Interviewer: The target is the TonB-dependent hemin, ferrichrome receptor from the Klebsiella/Raoultella group.

Target sequence: MTVAGGDEFLRGILVYSRRDGQETENNSGTVDAYPANWHSDAFLASGIWQPNDEHKLTSTFDYYHKTNHTHYDTRDSSGNSTIGTANQTSQTRRWGLSLKDDWTPMNDYLDSVSTKIYYQHTEAHDWTYMPDSVTRRMQTVNSNYDTDTRACRPRWRKPRAATI

Starting minibinder: DDDDDDEEELQELITATAEVLLEVLSSSGASSSTIETLKKTTQEIHSRLQNYMKRNPDDDVADFVRFVADRAQAAVAALSQ

This is the structural model for those sequences.
């Protein structure tokens, strides 16, 4: 789904995509993974504001979320199937926000100046529901990773100097 | 390290792709010079994105960015009619 609107002074766009999938049957033979199903939601929003001929301000927000469910059918040392003994849910989430100023000073000294800042957050969560190899009691094993990233990226373009 | 460079490239691709799609969709009645610039920008984004995806074949966010870039390419082709 894409929605866009505005005018030359202020304009914006929204993009959304949902995806669903299932694994094709895996015949690698090392672990009997049952069908994984997954779904993801992706969102992108951007706006451009041009208050004058010299400045263009662009803001962009992105968001991505994916959930994956995998059912492991593992075999013990006797070759017996342990269907349903391990279930894993994986979630990944990522979002970012950026702001960019494109400045065209309208003078002989600088052609353009572009400055961008952004912030990004990424996280991943895993849950594995499985029996303990010793006690045989069902347990949940959690894994959690978070990462934050920040950056500022100024960039200049000088007029092409006619030197020598 | 190398991961930081790819993280920055993906962020630049996200922003550039969103901006180009917005500009193409806002360019009703644009000059042929403007349309040609948008076409070149979209082609550059596809090239950079393809290279990123070769380095990072499992990156699902990049696949979404490619989806957006494909829409931008179709939209700029429609402007050329």
């Amino acid at each position: 789904m894409t929605v866009a609107g505005g005018d030359e002074f202020l304009r914006g766009i929204l993009v959304y995509s949902r995806r669903d999938g299932q694994e094709t049957e895996n015949n690698s033979g090392t672990v009997d993974a049952y069908p994984a199903n997954w779904h993801s939601d992706a969102f992108l929003a951007s706006g451009i504001w041009q208050p004058n001929d010299e400045h263009k301000l662009t803001s962009t927000f992105d968001y991505y979320h994916k959930t994956n469910h995998t059912h492991y059918d593992t075999r013990d040392s006797s070759g017996n199937s342990t269907i349903g003994t391990a279930n894993q849910t994986s979630q990944t989430r990522r979002w970012g926000l950026s702001l960019k100023d494109d400045w065209t000073p309208m003078n002989d000294y600088l052609d353009s100046v572009s400055t961008k800042i952004y912030y990004q957050h990424t996280e991943a969560h895993d849950w594995t529901y499985m029996p303990d190899s010793v006690t045989r009691r069902m347990q949940t094993v959690n894994s959690n990773y978070d990462t934050d990233t920040r950056a500022c990226r100024p960039r200049w373009r000088k007029p092409r100097a006619a030197t020598i | 390290d190398d991961d930081d460079d790819d993280e920055e490239e993906l962020q630049e691709l996200i922003t550039a792709t969103a901006e180009v799609l917005l500009e193409v969709l806002s360019s009703s009645g644009a000059s042929s010079s403007t349309i040609e610039t948008l076409k070149k920008t979209t082609q550059e984004i596809h090239s950079r994105l393809q290279n990123y995806m070769k380095r990072n074949p499992d990156d699902d966010v990049a696949d979404f960015v490619r989806f957006v870039a494909d829409r931008a390419q179709a939209a700029v082709a429609a402007l050329s009619q």

Designer: Every structure and binding outcome here is a computational prediction, not a measurement.

Interviewer: In the first round, does changing the binder's alanine 18 to glutamine improve affinity?

Designer: No, predicted affinity is poorer. Ala18, in the first helix, rests against target Leu44. Glutamine keeps that contact, reaches target Ser46 and Thr60, and hydrogen-bonds to the Ala45 backbone. Despite those additions, the longer, polar side chain probably crowds a close fit. The starting design remains the parent sequence.

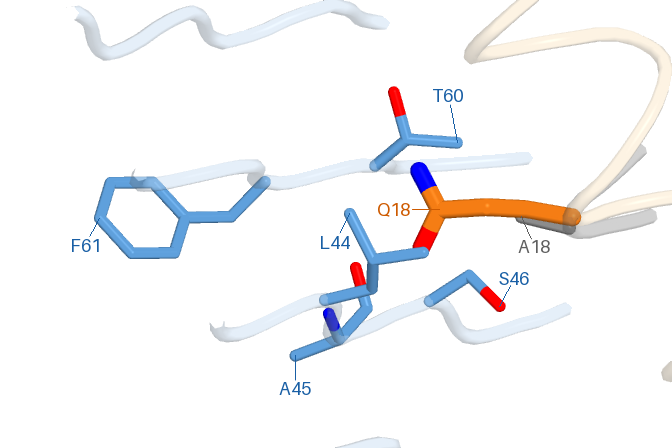
Alanine 18 to glutamine near target Leu44, Ser46 and Thr60, with the old side chain gray, the new one orange and target residues blue. The close-ups each come from a single predicted structure, whose polar contacts are dashed; only those that persist from model to model count as bonds in the text.

Interviewer: Do glutamine 11 to asparagine, glutamate 19 to glutamine and phenylalanine 64 to leucine together strengthen the binder's hold?

Designer: No, predicted binding is far weaker, with no reliable docked arrangement. In the parent, Gln11 lies against target Tyr118, and Glu19 forms salt bridges with target Lys56 and Lys100. Phe64, in the third helix, covers target Val15, Ser17, Ala42, Phe43 and Leu44. Losing the charge or the broad ring could be costly, but the effects can't be separated.

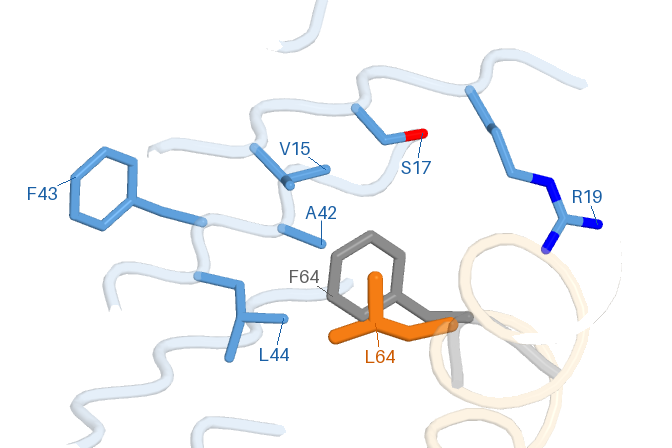
Phenylalanine 64 to leucine beside target Val15, Ala42, Phe43 and Leu44.

Interviewer: Before I order leucine 22 to phenylalanine, does it hurt binding?

Designer: Yes, predicted binding suffers badly. The binder's Leu22 nestles against target Arg11, Gly12, Ile13, Gly47 and Ile48. Phenylalanine loses Gly47, and binder Thr15 separates from target Thr60. Glycines leave room for a side chain to approach a strand closely, but a rigid ring seems the wrong shape for this space.

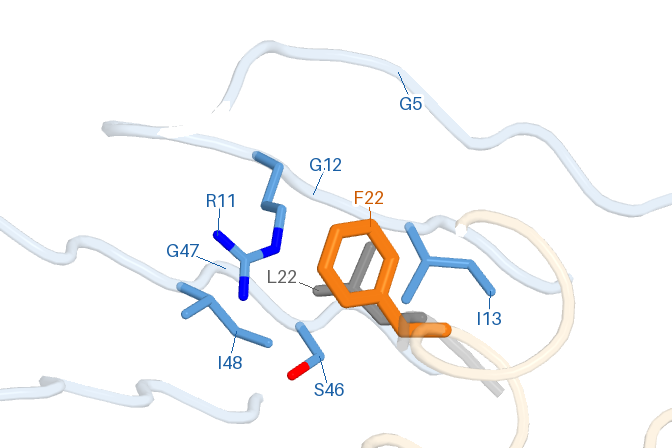
Leucine 22 to phenylalanine among target Gly12, Ile13, Gly47 and Ile48.

Interviewer: Does leucine 10 to glutamate reduce how well the binder holds on?

Designer: No, the modelled hold is about the same. Leu10, in the first helix, only grazes target Arg94, whereas glutamate forms a salt bridge with it. The attraction may merely repay the cost of drawing both charges away from water. The parent sequence keeps leucine.

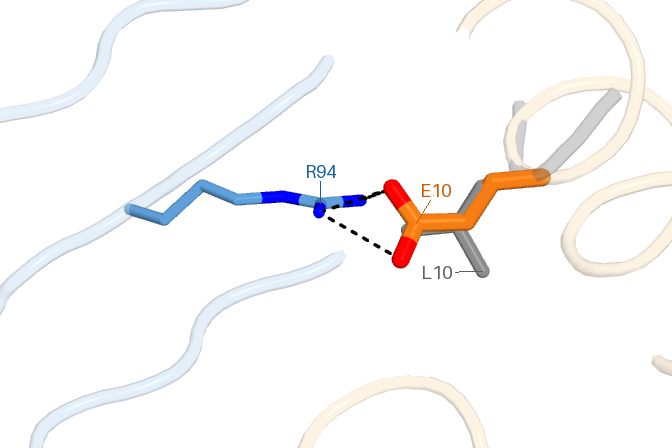
Leucine 10 to glutamate beside target Arg94.

Interviewer: Does alanine 18 to lysine give better affinity than the parent has?

Designer: No, predicted affinity is much poorer, and the binder finds no dependable placement. Lysine brings length and charge to where a methyl group met target Leu44. Together with the glutamine result, this suggests the position needs something small and nonpolar.

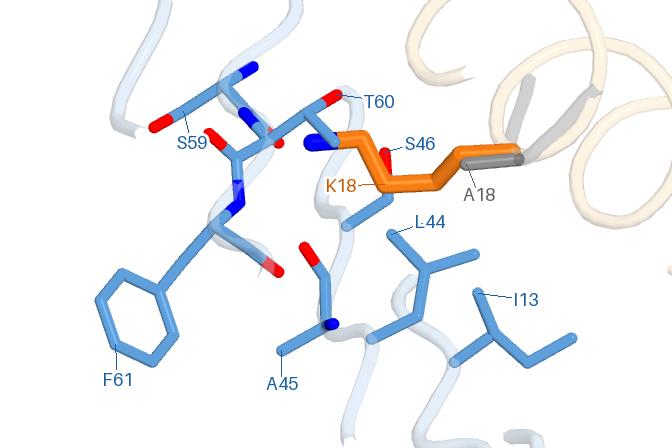
Alanine 18 to lysine, laid onto the parent's pose near target Leu44, Ser46 and Thr60.

Interviewer: Does phenylalanine 67 to leucine strengthen the hold?

Designer: No, predicted binding stays roughly where it was. Phe67, in the binder's third helix, leans on target Ser17, while leucine just brushes Ser17 and Arg19. The ring apparently adds little against that small polar residue. The substitution isn't kept.

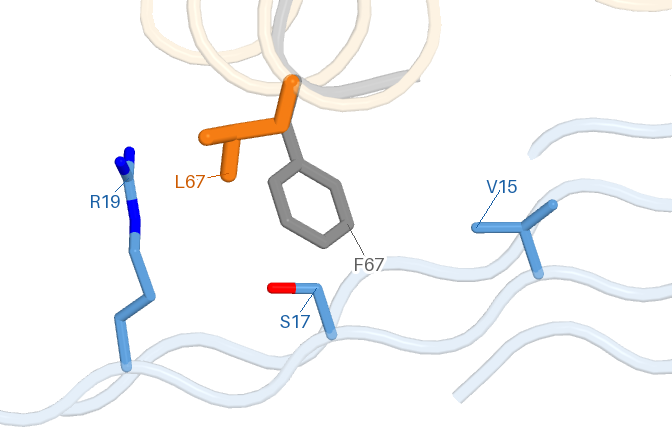
Phenylalanine 67 to leucine near target Val15, Ser17 and Arg19.

Interviewer: Would lysine 39 to arginine hurt binding?

Designer: No, it's essentially neutral in the prediction. This position is in the binder's second helix, where neither side chain makes lasting contact with the target, and the positive charge is preserved. Lysine stays.

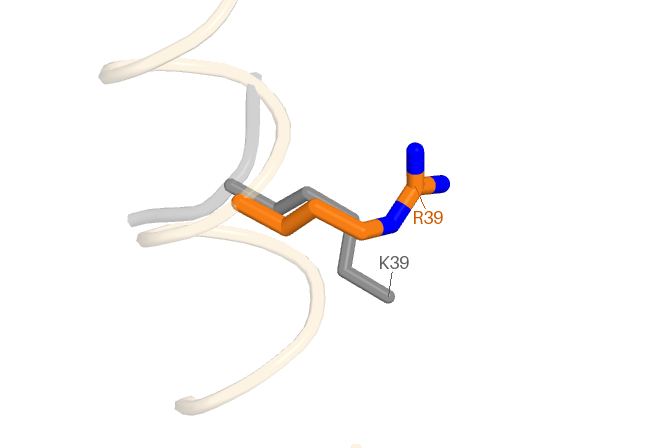
Lysine 39 to arginine, with no target residue close enough to draw.

Interviewer: Do glutamate 7 to methionine, aspartate 59 to glycine and valine 61 to alanine together loosen the hold?

Designer: No, the computed hold is about unchanged. Binder Glu7 hydrogen-bonds to target Gln120 and Thr149. Methionine instead lies against Gln120 and Thr122, bonding to Gln120 through its backbone. In the binder's loop, glycine gives up Asp59's faint contact with target Arg94, while Ala61 still meets target Tyr64 as valine did. Gains and losses could be cancelling, and none of these is carried forward.

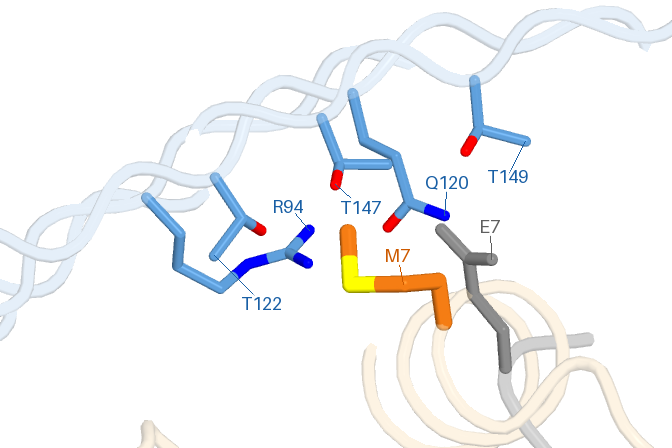
Glutamate 7 to methionine near target Gln120, Thr122 and Thr149.

Interviewer: Does leucine 22 to tyrosine improve affinity this round?

Designer: No, predicted affinity is poorer. Tyrosine retains target Arg11, Gly12 and Ile13 and reaches Ala4, but leaves Gly47 and Ile48. As with phenylalanine, binder Thr15 loses target Thr60, suggesting that a ring here disturbs how the helix sits. Leucine stays.

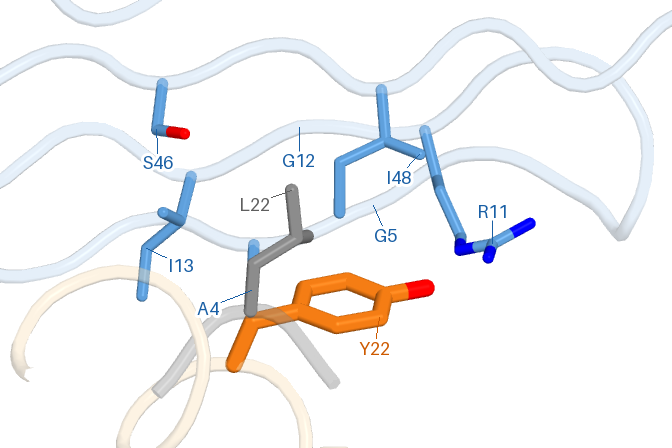
Leucine 22 to tyrosine near target Ala4, Gly12, Ile13 and Ile48.

Interviewer: Does threonine 15 to glutamine strengthen binding?

Designer: No, modelled binding stays about level. Thr15, in the first helix, touches target Thr60 and hydrogen-bonds to Lys116. Glutamine keeps that bond, adds another to target Ser98, and trades Thr60 for contact with Lys100 and Lys116. Either polar side chain seems to suit these surroundings, and the parent keeps threonine.

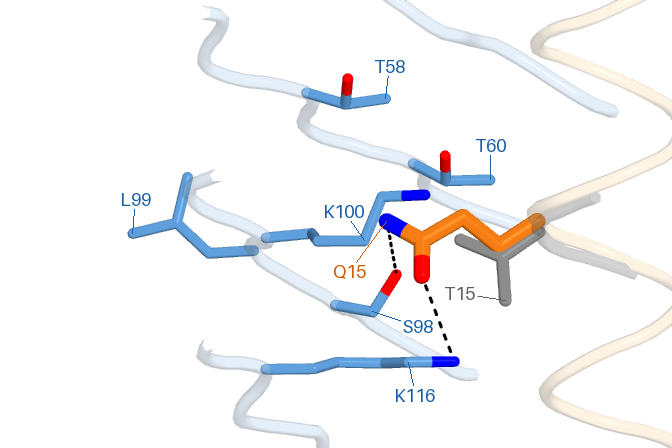
Threonine 15 to glutamine near target Thr60, Ser98, Lys100 and Lys116.

Interviewer: If I order glutamate 7 to asparagine, does binding suffer?

Designer: No, it's predicted to be essentially neutral. The shorter, uncharged side chain still hydrogen-bonds to target Gln120 but loses Thr149. Neither that bond nor the charge appears essential, though the parent sequence retains glutamate.

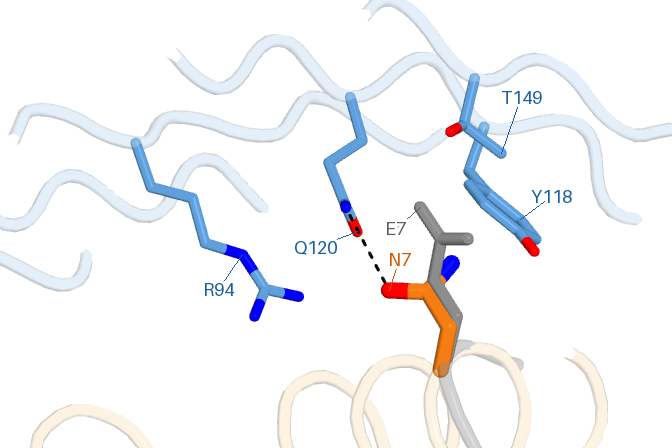
Glutamate 7 to asparagine near target Gln120 and Thr149.

Interviewer: Does serine 26 to glutamate reduce the hold?

Designer: Yes, the predicted hold is reduced. Ser26, late in the first helix, skims target Arg11. Glutamate also skims Gly5 and Gly6 but forms no salt bridge with the arginine. Binder Ile-facing residue Leu22 loses target Gly47, and Thr15 loses Thr60, so the larger side chain may nudge the helix. Serine stays.

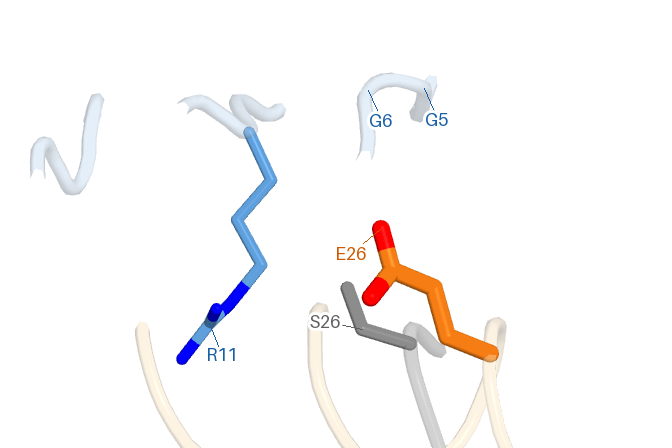
Serine 26 to glutamate near target Gly5, Gly6 and Arg11.

Interviewer: Does leucine 22 to isoleucine give better affinity than the parent has?

Designer: Yes, predicted affinity is better. Isoleucine keeps target Arg11, Gly12, Ile13, Gly47 and Ile48, and adds Ser46. It is the same size as leucine but branches nearer the backbone, which probably fills this space more snugly than leucine or either ring. This becomes the parent sequence.

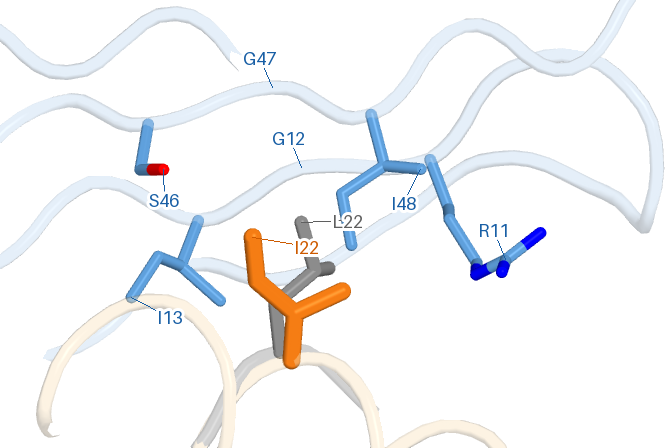
Leucine 22 to isoleucine among target Gly12, Ile13, Ser46, Gly47 and Ile48.

Interviewer: On that parent, do aspartate 2 to proline, glutamate 8 to alanine and isoleucine 14 to lysine strengthen the hold?

Designer: Yes, together they strengthen predicted binding. Binder position 2 has no lasting target contact either way. Ala8 still touches target Arg153 but loses glutamate's salt bridge. Ile14 simply lay against target Asp62, whereas lysine also pairs with its charge and hydrogen-bonds to target Gln120, despite the like charge of Arg94 nearby.

Elsewhere, binder Gln11 and Glu19 gain hydrogen bonds to target Gln120 and Thr58, respectively, while Ala18 and Val68 lose target Leu44. Lysine is a plausible contributor, but no variant isolates it. All three substitutions enter the parent sequence.

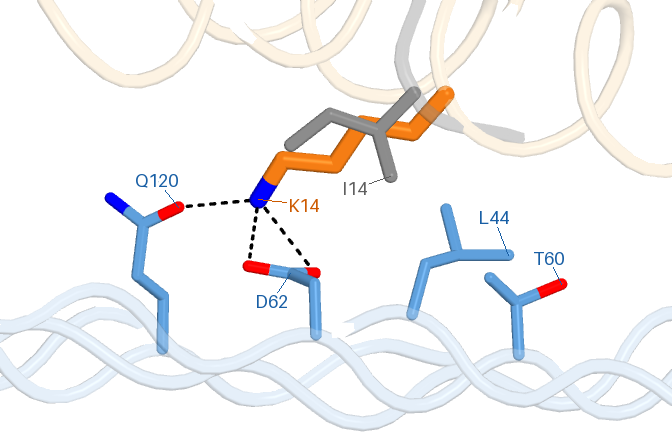
Isoleucine 14 to lysine near target Asp62 and Gln120.

Interviewer: Does arginine 71 to glutamine hurt binding?

Designer: No, the computed effect is essentially neutral. In this parent, Arg71 on the third helix hardly reaches target Thr2. Glutamine hydrogen-bonds to it, but such a bond may be worth little more than one to water. Arginine stays.

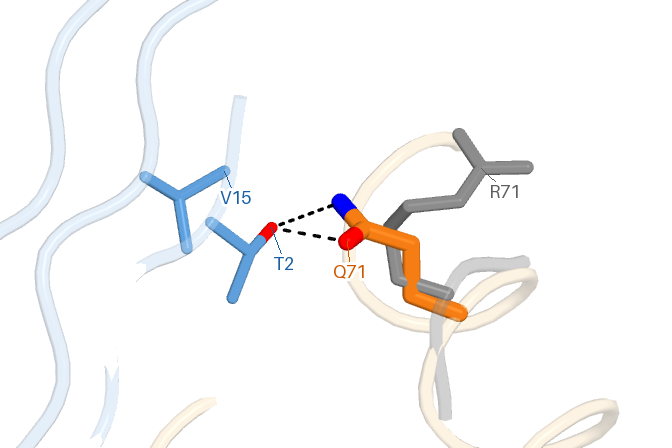
Arginine 71 to glutamine near target Thr2 and Val15.

Interviewer: Do isoleucine 22 to glutamate, phenylalanine 64 to valine and arginine 71 to serine together weaken the hold?

Designer: Yes, the predicted hold is greatly reduced, and no convincing complex emerges. Glutamate puts a charge where isoleucine fitted against target Ile13, Gly47 and Ile48. Valine offers much less surface than Phe64 spread over target Val15 and Leu44. These seem likelier causes than losing Arg71's marginal contact, but I can't apportion the effect. The parent is unchanged.

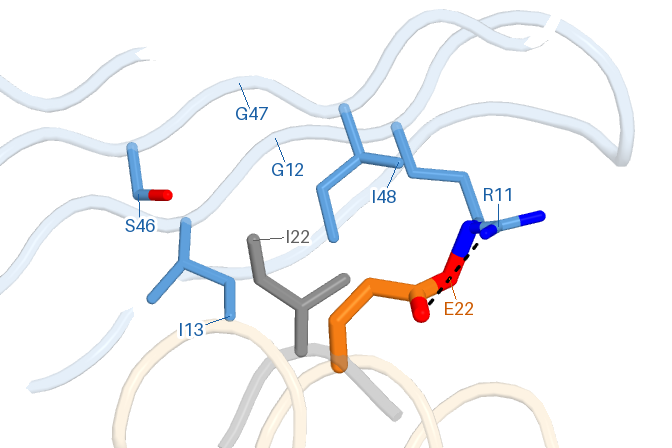
Isoleucine 22 to glutamate among target Arg11, Ile13, Gly47 and Ile48.

Interviewer: Does glutamate 12 to aspartate improve affinity?

Designer: No, predicted affinity is about equal. Glu12, in the first helix, sits at the fringe of target Lys116 and Arg155. Aspartate forms a salt bridge with Lys116, yet, as at position 10, an added charge pair brings no clear benefit. It isn't kept.

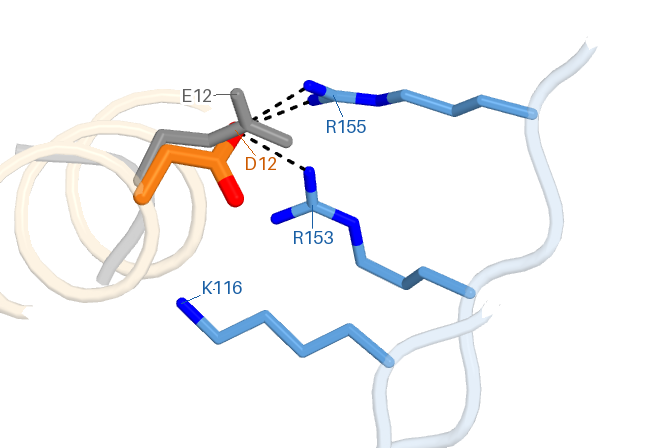
Glutamate 12 to aspartate near target Lys116, Arg153 and Arg155.

Interviewer: Does glycine 29 to arginine strengthen binding?

Designer: No, modelled binding stays roughly where it was. The position lies in a binder loop, and even the long arginine finds no stable partner on the target. Glycine stays.

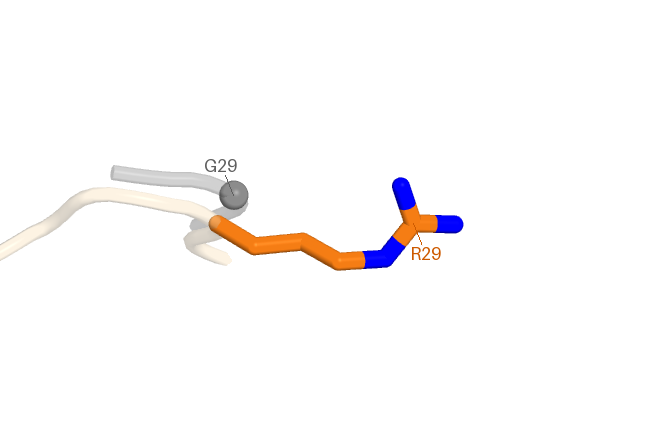
Glycine 29 to arginine, with no target residue close enough to draw.

Interviewer: Which design comes out best overall?

Designer: The parent sequence from round 14, carrying Pro2, Ala8, Lys14 and Ile22. It is predicted to bind better than the starting design, with a confidently modelled interface.

Final sequence: DPDDDDEAELQELKTATAEVLIEVLSSSGASSSTIETLKKTTQEIHSRLQNYMKRNPDDDVADFVRFVADRAQAAVAALSQ

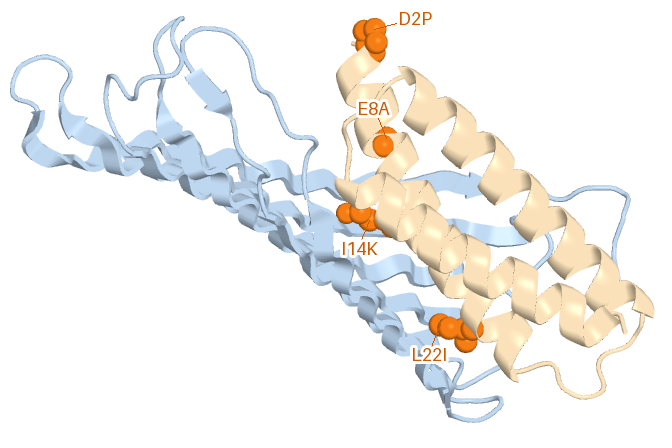
The whole final complex, with the target pale blue, the binder pale orange and side chains that differ from the start as orange spheres.

Interviewer: What does this target want from a binder?

Designer: The predictions favor the first and third helices lying closely against the target's strands. Binder position 22 does best with a branched aliphatic side chain, isoleucine among those tried, against target Ile13, Gly47 and Ile48. Position 18 favors small alanine. Phe64 covers the patch around target Val15 and Leu44 and looks worth keeping, although it is only ever replaced alongside other residues.

Around that core, the favored design has Lys14 paired with target Asp62, Glu19 with target Lys100, and polar Gln11 and Thr15 bonding to target Gln120 and Lys116. Binder positions 7, 10, 12, 67 and 71 tolerate change, and extra salt bridges or hydrogen bonds there bring no clear predicted gain. The predictions argue against aromatic rings at 22, long polar or charged side chains at 18, and glutamate at 26.